Engineer: What is the starting design, and how does it sit?

The target is arsenate reductase from a Methylococcaceae bacterium: MMITIYGLTNCDTVKKARLWFDERQLEYKFHDIRSGGLTLETLKQFSARLDDWQILLNRKGMTWRKLSPEQQKCCTKIETALPLIAQNRTLMKRPVIDNGVVLLVGFDTRMYEKHLL

The starting minibinder has 87 residues: EVKFDFDFEDYEGIEMKEFDGYYIFLADNPDGDEVVLIFDKNGKLLKKVKFSELKNKKFNDLDKMFKKFMNKDEKFLKELLEYILSQ

Predicted starting complex, target first:
């Protein structure tokens, strides 16, 4: 089973996730979202695999606070939210871990132990 | 022209206010968390703190704090500097 970690190498949460894998000698591919890895198509695939696609949305930050009320309202509907996230990658939580079966959002060792071991 | 001794790579949403001989930045770090960065007049980093960690009795509403920062509210900026630099 090939596991893919999506994120930025400079993210502390991504570094923690990679360390968690390395300590357990778990193999993974790293997908850098700077290199065009956070496309609308990628986000659609992520959202389709989650019970609640809104879990992807980072509402903590300058990018969220700087959105107009109308833009924030667009984030209540998937069809208008995903393009906005694609245009503003800090609106997506990281890391995102794909084990081929489930998609895990954020750094959460309890969920990693449940699904990745 | 001031050169800041800090690597802003992968920081986003960067806003800066110059006040009282300091440069005060509010930005999203690579994790997408809001941070406040304070530099002296020469661009040397003095403090880096998460914006959410400022919430206390005096700073109890992050949305109001953000708006005051964006409007360059001088009373707020003075209070913010005094609080952060005393830590």
């Amino acid at each position: 089973m090939m596991i893919t970690i999506y994120g930025l190498t400079n993210c502390d949460t991504v570094k923690k996730a990679r360390l968690w894998f390395d300590e357990r000698q778990l193999e993974y591919k790293f997908h850098d979202i700077r290199s065009g890895g956070l496309t609308l198509e990628t986000l659609k695939q992520f959202s389709a695999r989650l019970d609640d696609w809104q879990i992807l949305l980072n509402r903590k930050g300058m990018t969220w606070r700087k959105l107009s009320p109308e833009q924030q309202k667009c984030c209540t509907k998937i069809e208008t939210a995903l393009p906005l996230i694609a245009q503003n990658r800090t609106l997506m939580k990281r890391p995102v871990i794909d084990n081929g079966v489930v998609l895990l959002v954020g750094f959460d060792t309890r969920m990693y132990e449940k699904h990745l071991l | 022209e001031v050169k800041f001794d800090f690597d802003f790579e992968d920081y986003e949403g960067i806003e800066m206010k110059e006040f009282d001989g300091y440069y005060i930045f509010l930005a999203d770090n690579p994790d997408g968390d809001e941070v406040v960065l304070i530099f002296d007049k020469n661009g040397k980093l003095l403090k880096k703190v998460k914006f959410s960690e400022l919430k206390n009795k005096k700073f109890n509403d992050l949305d109001k704090m953000f708006k005051k920062f964006m409007n360059k509210d001088e009373k707020f900026l003075k209070e913010l500097l005094e609080y952060i630099l005393s830590q």

Analyst: It lays acidic side chains against a largely basic surface. Binder Glu9, Asp10 and Glu12 reach target Arg34 and Arg89, while binder Glu15, Leu26 and Phe66 gather around target Met62. Binder Asp28 and Asp31 form hydrogen bonds at the starts of two target helices. All structures here are generated by a model, and every binding effect is calculated from them, not measured.

Engineer: The first step changes binder valine 2 to lysine and aspartate 63 to phenylalanine. What happens?

Analyst: Val2 has no lasting target contact, and Asp63 forms a salt bridge with target Arg65. Computed binding goes down sharply, and no reliable pose emerges. Losing the charge pair may contribute, but the substitutions cannot be separated.

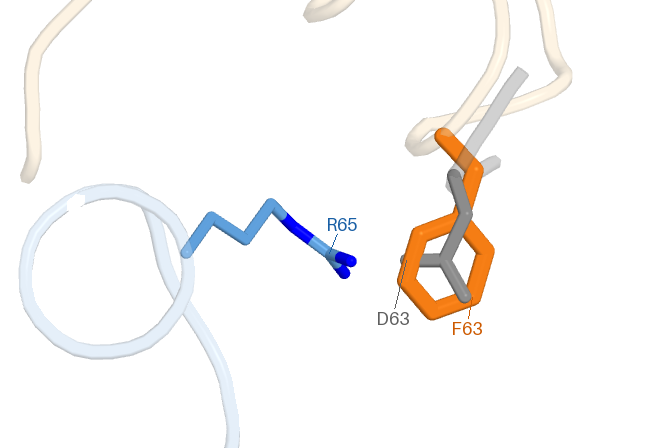
Binder aspartate 63 to phenylalanine near target Arg65, with the old side chain gray, the new one orange and target residues blue. Only one of the repeated predictions is pictured each time, with dashes for its possible hydrogen bonds; only those that persist from model to model count as bonds in the text.

Engineer: What about aspartate 31 to glutamate, with phenylalanine 51 to leucine?

Analyst: Asp31 rests against target Cys11 and Asp12, hydrogen-bonding to the backbone of Asp12 and Thr13 and to the Thr13 side chain. Phe51 grazes target Arg65. Predicted binding is reduced. Glu31 only leans on target Asp12, and Leu51 makes no stable contact. The longer acid probably overshoots the backbone NH groups exposed at the helix start.

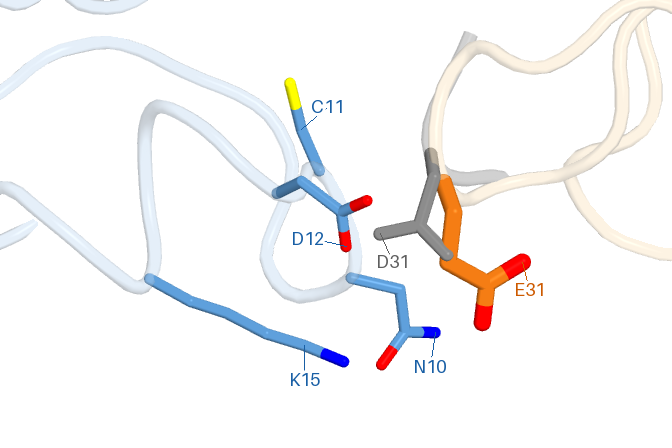
Aspartate 31 to glutamate near target Asn10, Cys11, Asp12 and Lys15, with the old binder laid onto the new pose.

Engineer: And asparagine 29 to aspartate alone?

Analyst: Asn29 has no regular partner on the target. Predicted binding is essentially unchanged. Asp29 finds none either, so the added charge seems to have nothing to act on. The starting design stays.

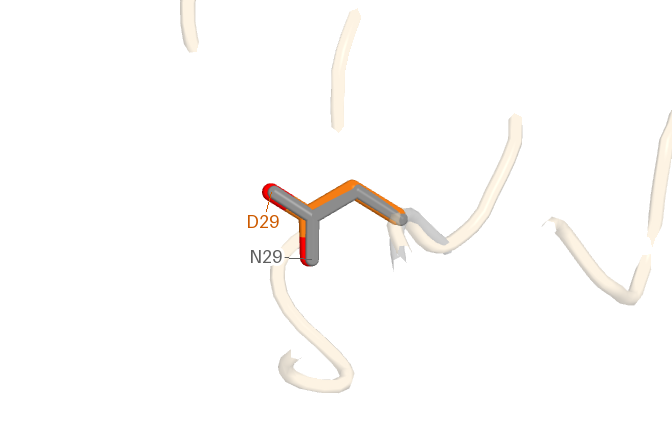
Asparagine 29 to aspartate, with no target residue close enough to draw.

Engineer: What does phenylalanine 51 to glutamine do?

Analyst: It replaces the loop ring that brushes target Arg65. The calculation strongly favors it, making this the best design so far. Gln51 has no persistent target contact, but binder Leu62 now meets target Lys60 and Arg65, and binder Asp10 settles against target Asn10, while binder Glu34 loses several contacts. The effect looks indirect, and these shifts do not explain its size.

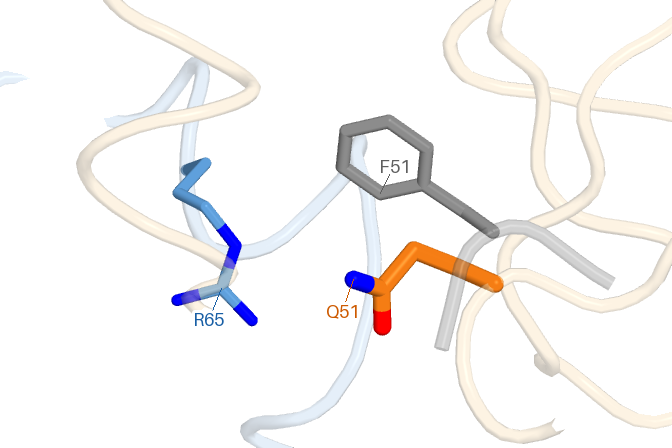
Phenylalanine 51 to glutamine beside target Arg65.

Engineer: From there, proline 30 to glutamate and glutamate 34 to proline?

Analyst: Pro30 lies against target Asn10 and Cys11, its backbone hydrogen-bonded to target Arg94. Glu34 by now touches only target Met62. Computed binding goes up, and both substitutions are kept. Glu30 preserves the proline's contacts, Pro34 sits on target Gly61, and binder Glu12 gains hydrogen bonds to the backbone of target Arg89 and Thr90. A compact ring may suit the exposed glycine, though neither change is tested alone.

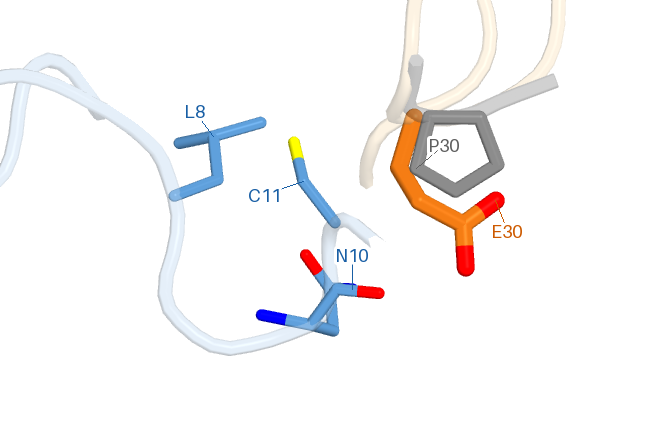
Proline 30 to glutamate beside target Leu8, Asn10 and Cys11.

Engineer: Suppose we take glycine 13 to alanine and glutamate 30 back to proline?

Analyst: Gly13 skims target Met62, Thr63 and Lys66, and Glu30 holds the contacts just described. Predicted binding stays about level, so neither is adopted. Ala13 reaches target Met62, and Pro30 touches the same residues as glutamate. Position 30 appears tolerant, perhaps because its hydrogen bond comes from the backbone.

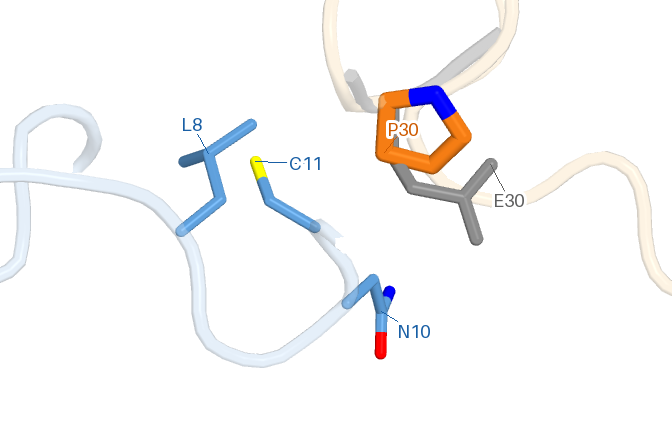
Glutamate 30 to proline beside target Leu8, Asn10 and Cys11.

Engineer: How about glutamate 30 to arginine with aspartate 31 to tyrosine?

Analyst: These neighbors cover the target from Asn10 to Thr13, with Asp31 bonded to the helix start. The pair is heavily disfavored by the calculation, and the binder has no dependable placement. Tyrosine probably cannot reproduce the aspartate's bonds, and arginine adds positive charge near target Arg94. Either could matter.

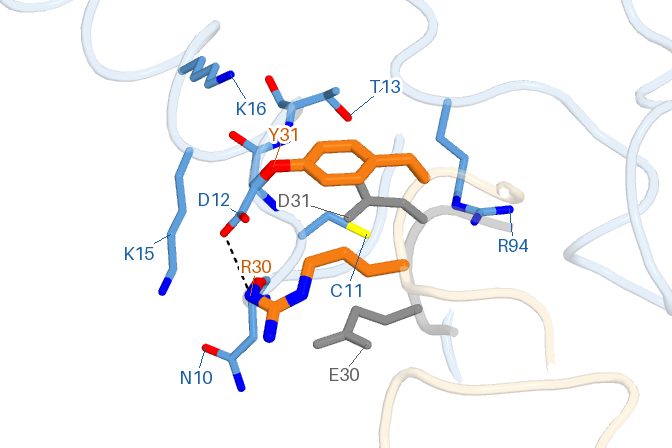
Glutamate 30 to arginine and aspartate 31 to tyrosine near target Asn10 to Thr13, Lys15, Lys16 and Arg94.

Engineer: Next is glutamate 12 to arginine, with leucine 62 to isoleucine. How does that fare?

Analyst: Glu12 touches target Asn88 and hydrogen-bonds to Arg89 and Thr90, while Leu62 lies on target Gly61 and Arg65. Predicted binding is improved, and this becomes the best design so far. Arg12 rests on target Thr90, close to the like charge of Arg89, and Ile62 keeps the Arg65 contact. Binder Asp10 regains its salt bridge with target Arg89, and binder Asp31 and Pro34 add packing. The benefit may lie in those adjustments, since Arg12's own contacts hardly explain it.

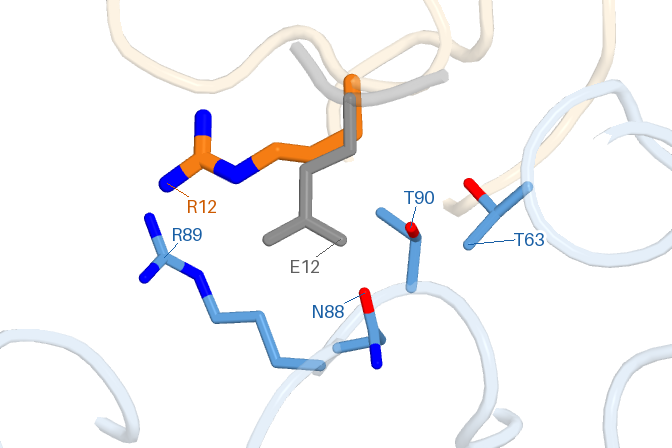
Glutamate 12 to arginine near target Thr63, Asn88, Arg89 and Thr90.

Engineer: What follows from leucine 26 to glutamate and aspartate 63 to glutamate?

Analyst: Leu26 presses on target Met62, and Asp63 pairs with target Arg65. The change is computed to be unfavorable. Glu63 keeps the salt bridge and adds packing, and Glu26 still meets the methionine. My inference is that a carboxylate makes a poor partner for that nonpolar side chain, although both substitutions could contribute.

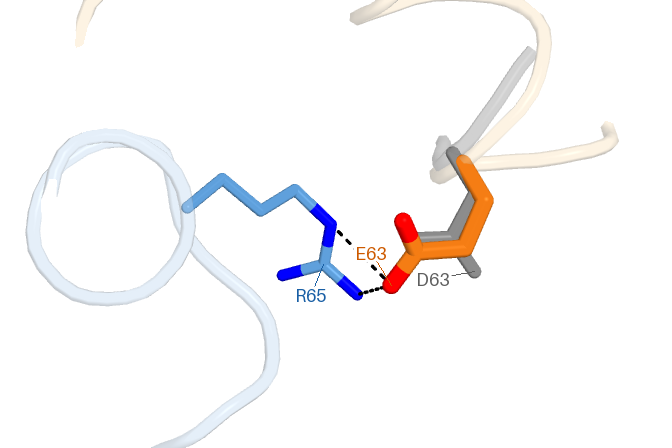
Aspartate 63 to glutamate beside target Arg65.

Engineer: And arginine 12 to aspartate, together with glycine 13 to alanine?

Analyst: Arg12 sits on target Thr90 near Arg89, and Gly13 only just reaches the Met62 patch. Computed binding barely moves, so the best design so far stands. Asp12 hydrogen-bonds to target Thr90 and Ala13 touches target Met62 and Thr63, while binder Ile14 loses a backbone bond to target Lys66. Position 12 does not seem to require a positive charge.

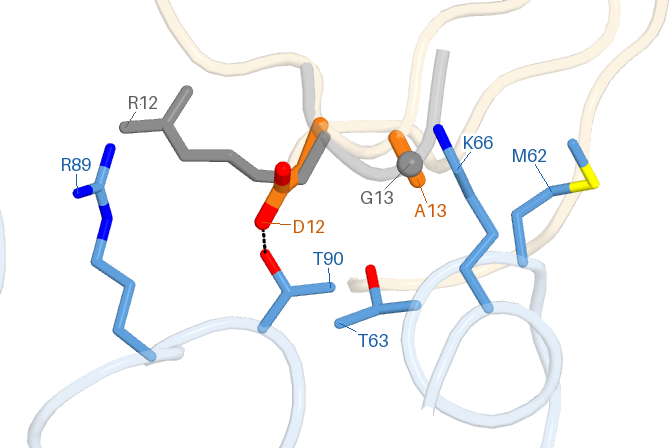
Arginine 12 to aspartate and glycine 13 to alanine near target Met62, Thr63, Lys66, Arg89 and Thr90.

Engineer: What about aspartate 28 to lysine and aspartate 31 to tryptophan?

Analyst: Asp28 nestles against target Gly61 and Met62, hydrogen-bonding to the backbone of Met62 and Thr63 and to the Thr63 side chain. Asp31 does similar work at target Asp12 and Thr13. Computed binding goes down steeply, and the pose changes. Lys28 has no consistent contact, and Trp31 merely touches target Thr13. Helix starts carry a partial positive charge that suits a carboxylate, and both such anchors are gone.

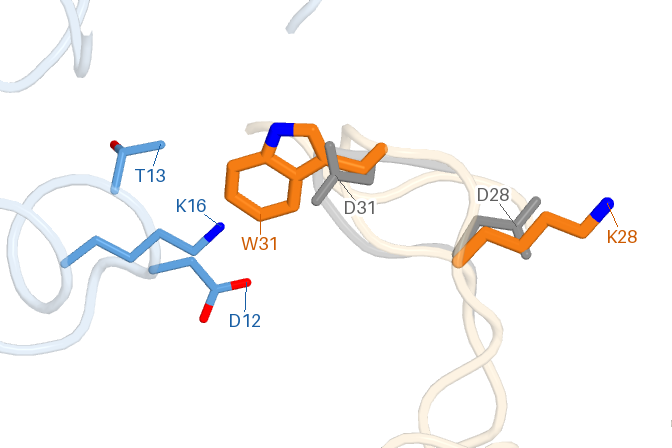
Aspartate 28 to lysine and aspartate 31 to tryptophan near target Asp12, Thr13 and Lys16, with the old binder laid onto the new pose.

Engineer: Then glutamate 15 to aspartate and aspartate 28 to glutamate?

Analyst: Glu15 lies along target Met62 and Lys66, forming a salt bridge with the lysine, and Asp28 caps the Met62 helix. Predicted binding is greatly reduced. Asp15 keeps the bridge but loses the packing. Glu28 retains its bonds and adds one to target Thr90, while binder Asp10 and Ile14 lose contacts. Charge is conserved, so length probably matters, though the contacts only partly explain so large a drop.

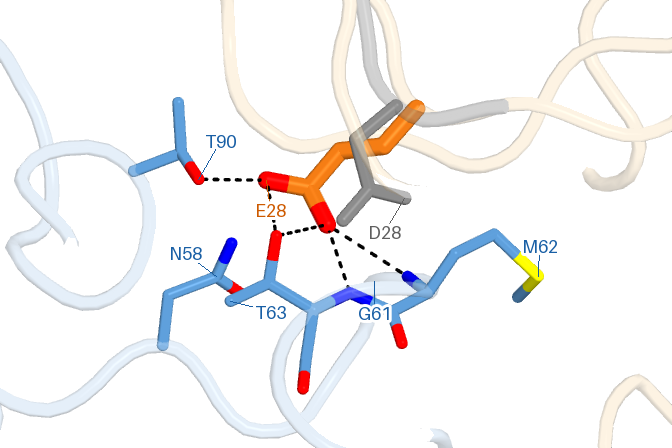
Aspartate 28 to glutamate among target Asn58, Gly61, Met62, Thr63 and Thr90.

Engineer: How do aspartate 33 to glutamate and phenylalanine 66 to methionine compare?

Analyst: In the best design so far, Asp33 forms a salt bridge with target Lys60, and Phe66 covers target Met62, Arg65 and Lys66. The calculation disfavors this pair. Glu33 hardly reaches the lysine, while Met66 keeps the ring's partners. The lost bridge is a plausible cause, as is trading a broad ring for a flexible chain.

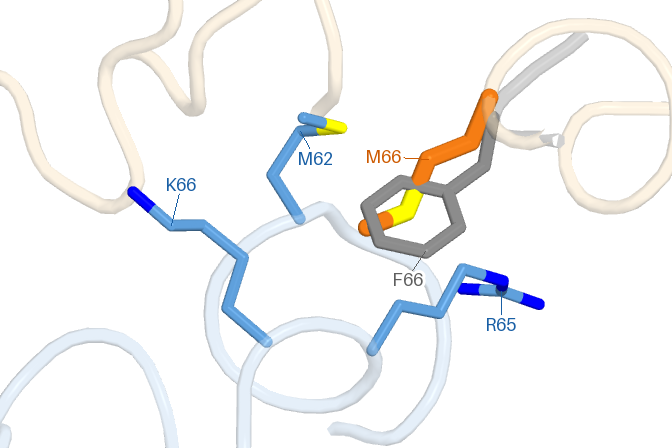
Phenylalanine 66 to methionine against target Met62, Arg65 and Lys66.

Engineer: What happens with arginine 12 to leucine and aspartate 31 to tyrosine?

Analyst: Arg12 contacts target Thr90, and Asp31 grips the start of the target's Asp12 helix. This is computed to be highly unfavorable. Leu12 still touches the threonine. Tyr31 hydrogen-bonds to target Asp12 but lacks the backbone bonds, and binder Asp10 loses its bridge to target Arg89. Every replacement of Asp31 has accompanied a drop, which points to that position without isolating it.

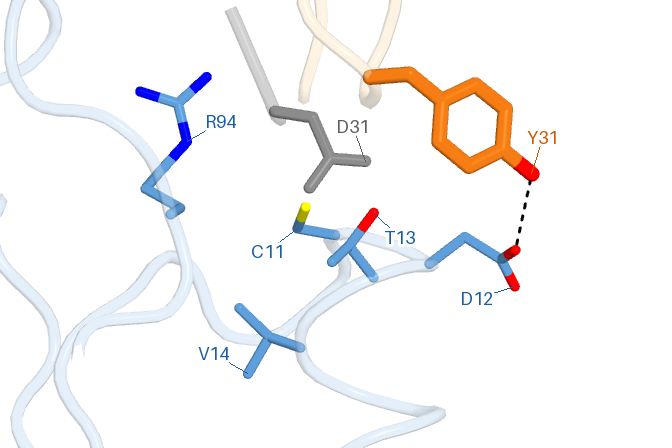
Aspartate 31 to tyrosine near target Cys11, Asp12, Thr13, Val14 and Arg94.

Engineer: And aspartate 10 to asparagine with glutamate 30 to valine?

Analyst: Asp10 touches target Leu8, hydrogen-bonds to Asn10 and forms salt bridges with Arg34 and Arg89. Glu30 lies by target Asn10 and Cys11. Computed binding goes down. Val30 keeps the glutamate's contacts, but the binder's new Asn10 manages only a hydrogen bond to target Arg89. A neutral amide likely cannot replace an acid between the arginines.

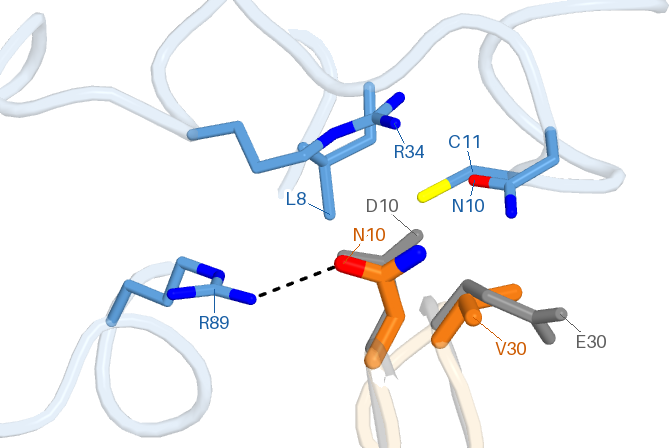
Aspartate 10 to asparagine and glutamate 30 to valine near target Leu8, Asn10, Cys11, Arg34 and Arg89.

Engineer: What of leucine 26 to phenylalanine and aspartate 28 to glutamine?

Analyst: Both original residues touch target Met62, with Asp28 also bonding to its backbone and to Thr63. Predicted binding is much reduced, and no pose can be trusted. Glutamine is longer and uncharged, and phenylalanine is bulkier, so the pair may disrupt a close fit.

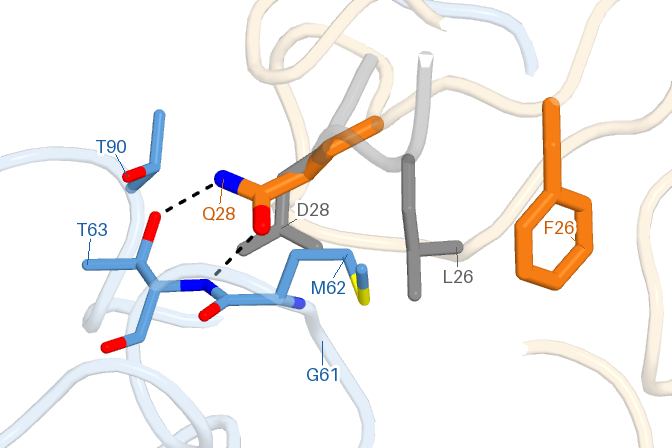
Leucine 26 to phenylalanine and aspartate 28 to glutamine near target Gly61, Met62, Thr63 and Thr90.

Engineer: And lysine 50 to glutamate with phenylalanine 66 to valine?

Analyst: Lys50 is at the edge of contact with target Asp12, and Phe66 spans target Met62, Arg65 and Lys66. The result is disfavored by the calculation. Glu50 puts a like charge near that aspartate, and Val66 no longer reaches the target lysine. Repulsion and reduced coverage may both contribute.

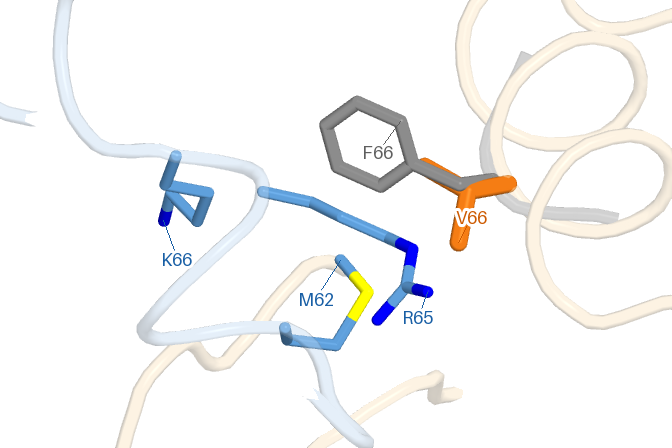
Phenylalanine 66 to valine against target Met62, Arg65 and Lys66.

Engineer: Which design comes out best overall?

Analyst: The one carrying glutamate 12 to arginine, proline 30 to glutamate, glutamate 34 to proline, phenylalanine 51 to glutamine and leucine 62 to isoleucine. Its predicted binding is greatly improved over the start, and its modelled interface is confident.

Its sequence is: EVKFDFDFEDYRGIEMKEFDGYYIFLADNEDGDPVVLIFDKNGKLLKKVKQSELKNKKFNDIDKMFKKFMNKDEKFLKELLEYILSQ

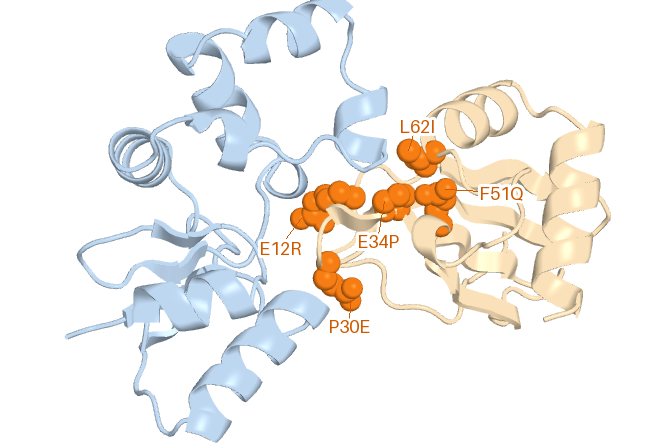
The whole final complex, with the target pale blue, the binder pale orange and side chains that differ from the start as orange spheres.

Engineer: So what does this target want from a binder?

Analyst: The predictions favor short acids, binder Asp28 and Asp31, at the helix starts around target Met62 and Asp12. They also favor acids facing basic residues: binder Asp10 at target Arg34 and Arg89, Glu15 at Lys66, Asp33 at Lys60, and Asp63 at Arg65. Around target Met62 they prefer nonpolar cover from binder Leu26 and Phe66. Most of this is inferred from paired substitutions.

Binder Gln51 is the only isolated gain, apparently indirect, and Pro34 and Ile62 belong to favored pairs. Binder positions 12, 13, 29 and 30 allow some variety. The calculations argue against lengthening or replacing the anchoring aspartates, shortening Glu15, charging position 26, shrinking Phe66, or placing an acid at position 50 near target Asp12.